The target was an SbsA Ig-like domain-containing protein from bacteria, and the sequence used may represent only one domain of it.

Target sequence: MRRVTVMLATLACGLIGAAARADEITLDAVPPVVVKTVPEAGAGDVEASLTEIKVTFSKDMEDASWSWVTLSKESYPKVDGKPKYLADKRTCALPVKLEAGKTYAVWVNSEKFGNFKDADGRSAVPYLLVFKTKK

The binder was a 118-residue nanobody (VHH), numbered sequentially along its chain rather than by an antibody scheme.

Starting sequence: QVQLQESGGGLVQAGGSLRLSCAASGYTLEDFEMGWYRQAPGKEREFVAAIANEFNTNYADSVKGRFTISRDNAKNTVYLQMNSLKPEDTAVYYCAAKRFLSGGSYYWGQGTQVTVSS

This is the structural model for those sequences.
């Protein structure tokens, strides 16, 4: 259930004036979903010189909380540093070292590991990022 | 074949600590999601903690903040550090392993008894 605090003072022009319908579906009322990745999911020509994999969510996320989960050892990229959220609070970057001519796969959350979550603790809907680097 | 050997169980007073170990042989831990489960008498086996890699851990709500799962790939061993133990933590603790990208069954250890006295 979405909570929007409505300030009720009739004289308070400075109060938050956003009215909330009790049953309205908003971006804040649902779990986060992946809206963009770098590289694009399914890309077949990614440069092996790419140093970060990025995921962007539909809403602001809890900082320092992520689940970049292994699909298989062979397809998981070599991690080259700690993940971090960008200033937009919606894009998390995973530093990587990629090899040419390889297929990579990374879960952004999974059923058991759901630490990509919003400020209310709602886990993002799991998403599988798959891409291939140039030969 | 994966073989899992638990150790470190025992009797401890409430508020105390124990460290469980799970030594794996046959395959390297890097290929597996590892976990700890527990079973008290007359109850179903329940999830305690899991680790997929150094960034990906998960804990049952009842142990979050008190228990820490970790792995040492060089020693092929997974650990469960149990702090602030309560009588409700009394159970047989099982190490479990599942290959990544697998719809198959877990491999289980034999279990180690943890008993927390009040």
């Amino acid at each position: 259930m979405r909570r929007v605090t409505v300030m009720l003072a009739t004289l308070a022009c400075g109060l938050i004036g956003a009215a909330a319908r009790a049953d309205e579906i908003t971006l804040d009322a649902v779990p986060p979903v992946v809206v963009k990745t770098v590289p694009e999911a399914g890309a077949g020509d990614v440069e092996a010189s790419l140093t970060e994999i990025k995921v962007t969510f539909s809403k602001d996320m809890e900082d320092a909380s992520w689940s970049w989960v292994t699909l298989s050892k062979e397809s998981y990229p070599k991690v080259d540093g700690k993940p971090k959220y960008l200033a937009d609070k919606r894009t998390c970057a995973l530093p990587v070292k990629l090899e040419a001519g390889k297929t990579y796969a990374v879960w952004v959350n999974s059923e058991k590991f759901g630490n990509f979550k919003d400020a209310d603790g709602r886990s993002a809907v799991p998403y599988l990022l798959v891409f291939k680097t140039k030969k | 074949q994966v073989q899992l050997q638990e150790s470190g169980g025992g009797l401890v007073q409430a508020g105390g600590s124990l460290r469980l170990s799970c030594a794996a042989s046959g395959y390297t831990l890097e290929d597996f999601e590892m976990g700890w489960y527990r079973q008290a008498p007359g109850k179903e086996r329940e999830f305690v903690a899991a680790i997929a890699n150094e960034f990906n851990t998960n804990y049952a709500d009842s142990v979050k903040g008190r228990f820490t799962i970790s792995r040492d790939n060089a020693k092929n061993t997974v650990y469960l550090q149990m702090n602030s133990l309560k009588p409700e933590d009394t159970a047989v603790y099982y190490c479990a392993a599942k290959r990544f990208l697998s719809g198959g069954s877990y491999y289980w250890g034999q279990g180690t008894q943890v008993t927390v006295s009040s």

The target site considered here consisted mostly of loops between W66 and K117, with K73 and E74 in a helix and L94 on a strand. All structures and outcomes were computed, and none was measured experimentally. The starting design, the first running best, could not be placed reliably on the target.

## Round 1: A50Y/I51F

A50Y/I51F put aromatic rings at adjacent CDR2 positions that had no defined target contacts. The variant was predicted to bind the target worse than the starting design. It also lacked a reliable pose, so contacts could not explain the decline.

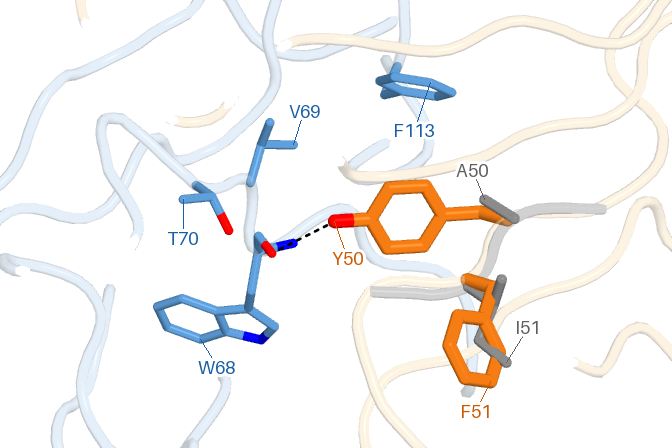
A50Y/I51F near target W68, V69, T70 and F113, with the old binder laid onto the new pose (old side chains gray, new ones orange, target residues blue). Throughout, dashed lines are the polar contacts of just the one model drawn; a bond that most other predictions lack is treated as absent in the text.

## Round 2: E30F/T57V/N58L

E30F in CDR1 and T57V/N58L in CDR2 replaced polar residues, none with a known partner, with hydrophobic ones. After these edits, the binder was expected to hold the target about as tightly as the running best did. The added nonpolar surface produced no settled pose, and the edits were not kept.

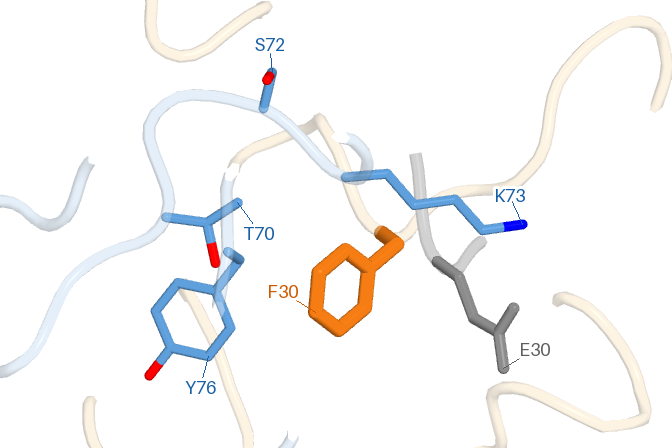
E30F near target T70, S72, K73 and Y76.

## Round 3: I51L/T57M/F100L

I51L/T57M altered CDR2 and F100L removed a ring from CDR3, all at positions without established contacts. Introducing these edits lowered the predicted affinity. The placement remained uncertain, leaving the cause unknown.

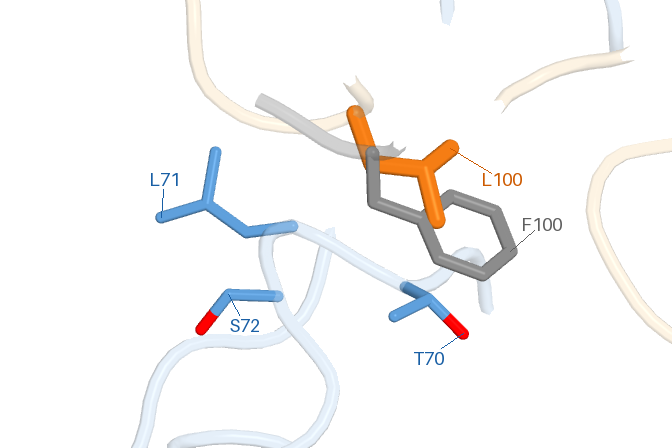
F100L near target T70, L71 and S72.

## Round 4: E33A/F100G

E33A/F100G removed a CDR1 carboxylate and the CDR3 phenyl ring, neither of which had an assigned partner. The model suggested that this left affinity lower than before. No dependable pose emerged to show whether the charge, the ring or the flexibility of glycine mattered.

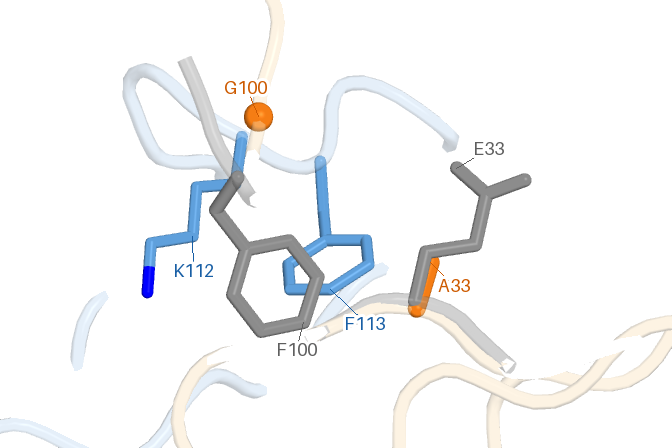
E33A/F100G near target K112 and F113, with the old binder laid onto the new pose.

## Round 5: I51S/A52H/Y106W

I51S/A52H made two CDR2 positions more polar, and Y106W enlarged a CDR3 aromatic. The old residues had no resolved contacts. So edited, the binder was predicted to bind less strongly. Its position was still undefined, and no single edit could be blamed.

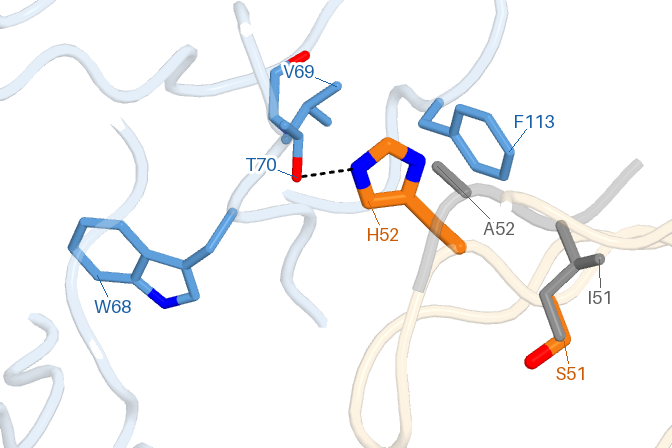
I51S/A52H near target W68, V69, T70 and F113.

## Round 6: E33D/A52V/N58I

E33D shortened an acidic CDR1 side chain, while A52V/N58I added branched hydrophobic ones to CDR2, again without prior contacts for reference. In this variant, modelled recognition of the target was poorer. It gave no trustworthy pose from which to infer a reason.

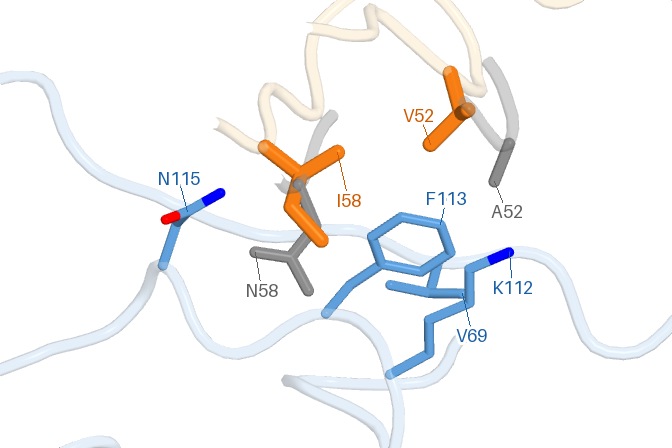
A52V/N58I near target V69, K112, F113 and N115.

## Round 7: T57I/N58R

T57I/N58R replaced two small polar CDR2 residues of unknown contacts with a hydrophobic residue and a long cationic one. The variant was predicted to bind worse. It too lacked a firm placement, so the loss went unexplained.

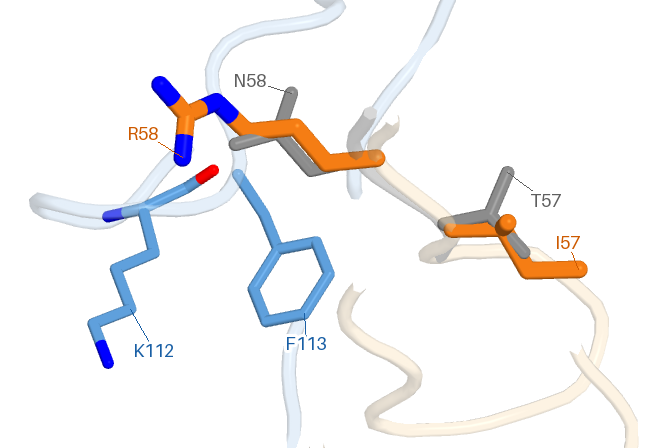
T57I/N58R near target K112 and F113.

## Round 8: E30W/A50Y/N56T

E30W/A50Y/N56T added large rings to CDR1 and CDR2 and exchanged a CDR2 amide for a hydroxyl, at positions with no identified partners. Afterwards, the binder was expected to hold the target more loosely than the running best did. No interface was resolved. A50Y had now appeared in two poorer variants, though never alone.

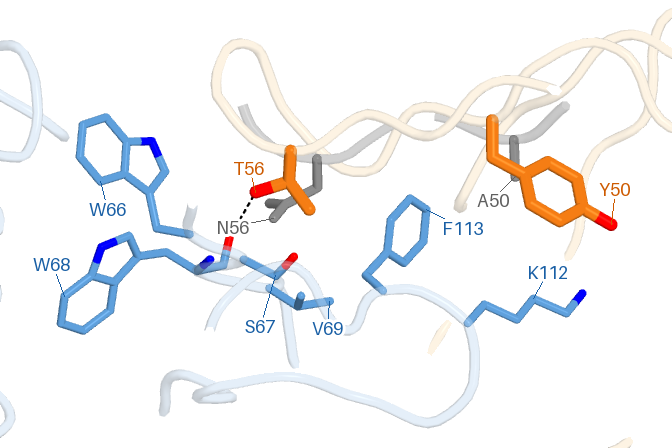
A50Y/N56T near target W66, S67, W68, V69, K112 and F113.

## Round 9: N53K/N56R/F100A

N53K/N56R added positive charge to CDR2, and F100A trimmed CDR3. None of the old residues had defined contacts. Introducing the edits reduced the computed affinity. Repulsion from the site's lysines was conceivable, but there was no reliable pose to support it.

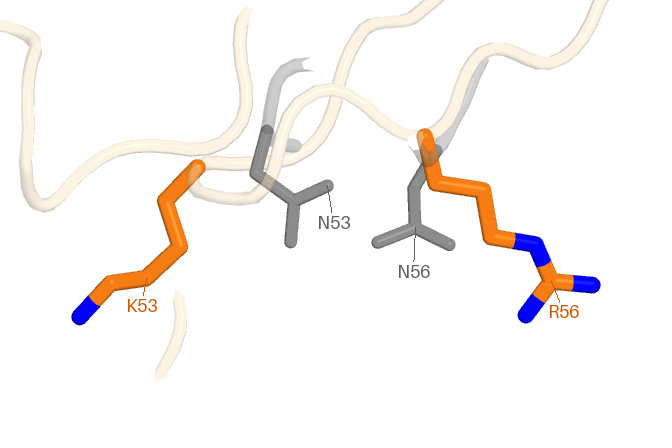
N53K/N56R, with the old binder laid onto the new pose and no target residue close enough to draw.

## Round 10: E30D/N58I

E30D shortened a CDR1 acid, and N58I made a CDR2 position hydrophobic. Neither old residue had an established partner. The model suggested that affinity was higher than before, and this variant became the running best.

The binder now adopted a defined pose. Its D30 lay against target K73 and formed a salt bridge with it, while its I58 rested on target K112 and F113. Isoleucine plausibly suited the phenyl ring and the aliphatic stem of the lysine. Neither edit could be credited alone, and N58I had not been sufficient alongside E33D/A52V in round 6.

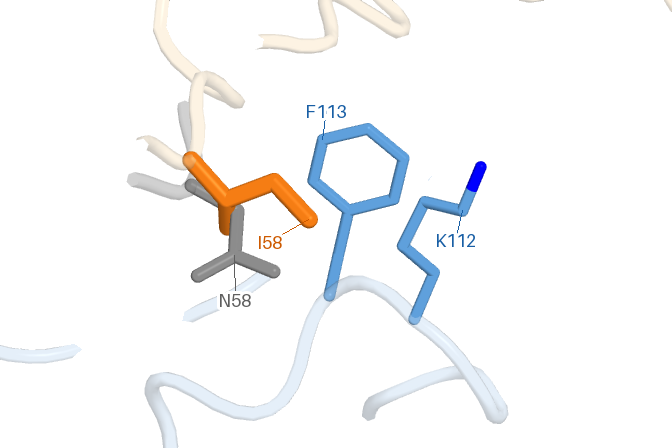
N58I near target K112 and F113.

## Round 11: D30E/F100L/Y106Q

D30E/F100L/Y106Q changed the CDR1 partner of target K73 and two CDR3 residues. Binder F100 had lain against target T70, and binder Y106 had hydrogen-bonded to target K112. With these edits, the binder was predicted to bind far less strongly.

The defined pose was lost. Glutamate retained the charge with a longer reach, and leucine and glutamine lacked flat rings, so the geometry may have suffered in several places at once.

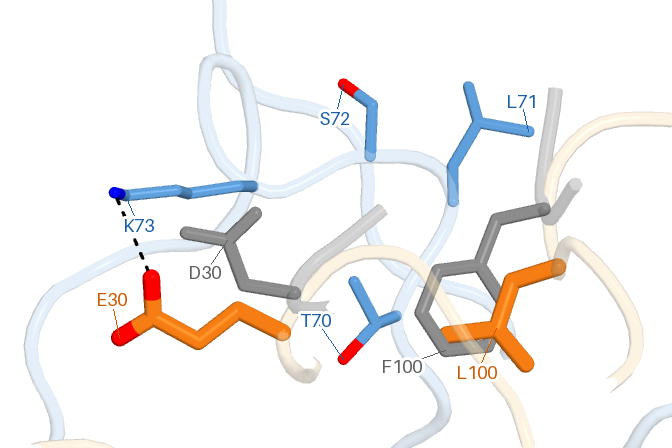
D30E/F100L near target T70, L71, S72 and K73.

## Round 12: A52V/N56G

A52V/N56G enlarged one CDR2 residue and removed the side chain of another. Binder A52 had touched target F113. Binder N56 had contacted target S67 and F113, with hydrogen bonds to S67 and the W68 backbone. In this variant, modelled recognition was far poorer.

The binder could no longer be placed with confidence. Valine may have crowded target F113, consistent with the poorer A52H and A52V variants earlier, but the effect of N56G was not separated from it.

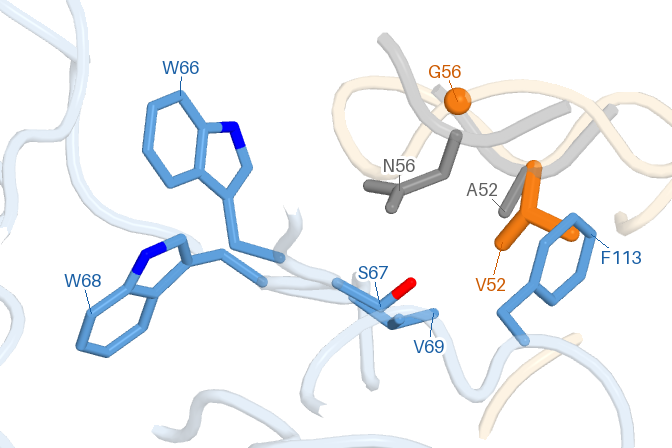
A52V/N56G near target W66, S67, W68, V69 and F113, with the variant laid onto the earlier design's pose.

## Round 13: T28S/N56G/T57I

T28S changed a CDR1 residue with no persistent target contact. In CDR2, N56G removed the hydrogen bonds to target S67 and W68, and T57I replaced a residue that only grazed target F113 and N115. The variant was predicted to bind far better and became the running best, retaining E30D/N58I.

Binder S28 still made no lasting contact, G56 only brushed target S67, W68 and F113, and the I57 backbone hydrogen-bonded to target N115. Elsewhere, binder F47 gained contact with target K112, binder N53 met target Y76, and binder F55 formed a main-chain hydrogen bond with the target W68 backbone.

Glycine may have let CDR2 settle closer, although no edit was isolated and T57I had not sufficed beside N58R. Because N56G was tolerated here, A52V became the likelier cause of the loss in round 12.

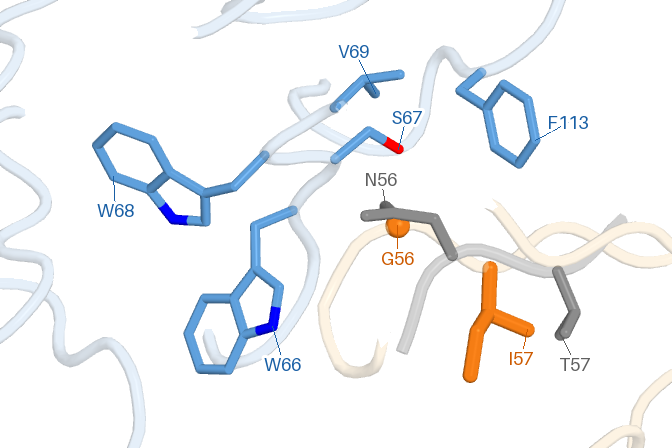
N56G/T57I near target W66, S67, W68, V69 and F113.

## Round 14: F55Y/F100L/L101G

F55Y added a hydroxyl to a CDR2 ring that had nestled among target W68, V79, G81, K82, P83 and L94. F100L/L101G reduced CDR3 residues that had touched target T70 and target L71 and S72, respectively. After these edits, the binder was expected to hold the target far more loosely than the running best did.

Binder Y55 kept the backbone bond to target W68 and reached W66, but lost G81 and L94. Binder L100 still touched target T70, and G101 exchanged its predecessor's packing for a backbone hydrogen bond with target L71. Binder N53 lost its hydrogen bond to target Y76. The hydroxyl may have fitted the largely nonpolar pocket poorly, though the CDR3 edits could also have contributed.

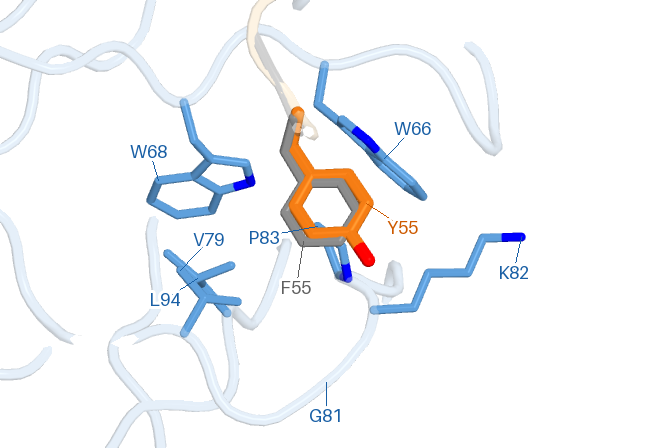
F55Y near target W66, W68, V79, G81, K82, P83 and L94.

## Round 15: A52V/G56K/Y106R

A52V/G56K enlarged CDR2 residues that had touched target F113, G56 only lightly, as it had S67 and W68. Y106R replaced a CDR3 hydrogen-bond partner of target K112. Introducing these edits sharply lowered the predicted affinity.

No reliable pose remained. Crowding at binder positions 52 and 56, and repulsion between the new arginine and target K112, were plausible causes that could not be distinguished.

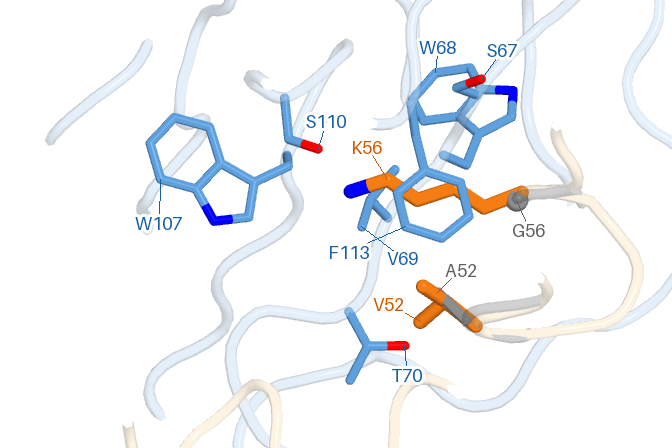
A52V/G56K near target S67, W68, V69, T70 and F113, with the variant laid onto the earlier design's pose.

## Round 16: F55Y/F100L

F55Y/F100L again changed the CDR2 ring in the target W68 pocket and the CDR3 ring on target T70, this time leaving binder L101 in place. The model suggested that affinity was far lower than before.

Binder Y55 again traded target G81 and L94 for W66, and L100 stayed on target T70. The binder also lost the N53 hydrogen bond to target Y76, the I58 contact with target K112 and the L101 contact with target S72, which suggested a shift across the interface. L101G was therefore not required for a large decline, but F55Y and F100L remained confounded.

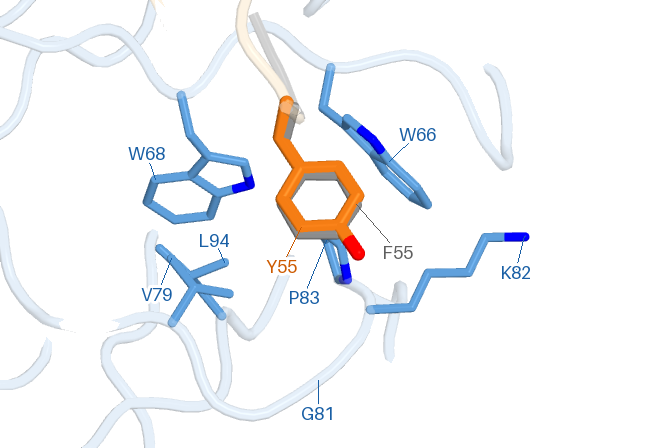
F55Y near target W66, W68, V79, G81, K82, P83 and L94.

## Round 17: F55I/I57L

F55I/I57L replaced the CDR2 ring in the target W68 pocket and the residue whose backbone bonded to target N115. So edited, the binder was predicted to bind far less strongly.

Both backbone hydrogen bonds survived. Binder I55 still touched target W68, V79, P83 and L94, but no longer G81 or K82. Incomplete filling of the pocket was the likeliest reason, although an effect of I57L was not excluded.

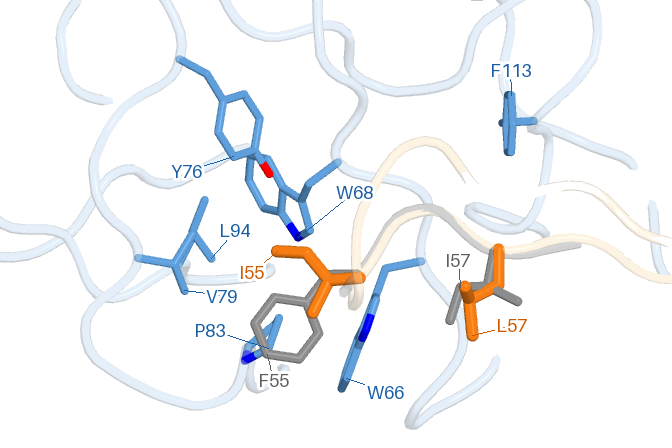
F55I/I57L near target W66, W68, Y76, V79, P83, L94 and F113.

## The best design and the target's preferences

The best design was that of round 13, carrying T28S/E30D/N56G/T57I/N58I. It had a confidently modelled interface and was predicted to bind far better than the starting design.

Final sequence: QVQLQESGGGLVQAGGSLRLSCAASGYSLDDFEMGWYRQAPGKEREFVAAIANEFGIIYADSVKGRFTISRDNAKNTVYLQMNSLKPEDTAVYYCAAKRFLSGGSYYWGQGTQVTVSS

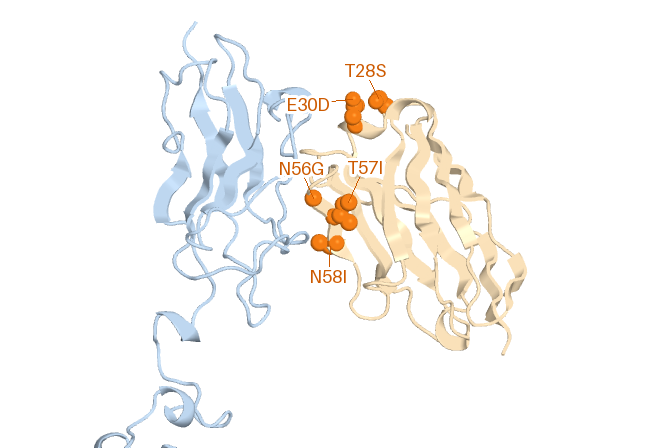
The final complex, with the target in pale blue, the binder in pale orange and side chains that differ from the start as orange spheres.

The predictions favored an interface centered on CDR2, with the caveat that no edit was tested singly. Phenylalanine at binder position 55 occupied the pocket formed by target W68, V79, G81, K82, P83 and L94, and variants with tyrosine or isoleucine there fared much worse. Around target F113, the favored binder combination was alanine at 50 and 52, glycine at 56 and isoleucine at 58. Binder I57 bonded through its backbone to target N115, and binder N53 hydrogen-bonded to target T70, Y76 and the W68 backbone.

The target's lysines were matched by acids and aromatics. Binder D30 paired with target K73, while target K112 received a salt bridge from binder E33, hydrogen bonds from Y37 and Y106, and nonpolar contact from F47 and I58. In CDR3, binder F100 and L101 covered target T70 to S72.

The predictions argued against enlarging binder positions 50 or 52, replacing F55, F100 or Y106, and adding positive charge to CDR2 or near target K112. Two like-charge pairings remained untested as possible liabilities: binder D31 near target E74, and binder K64 near target K117.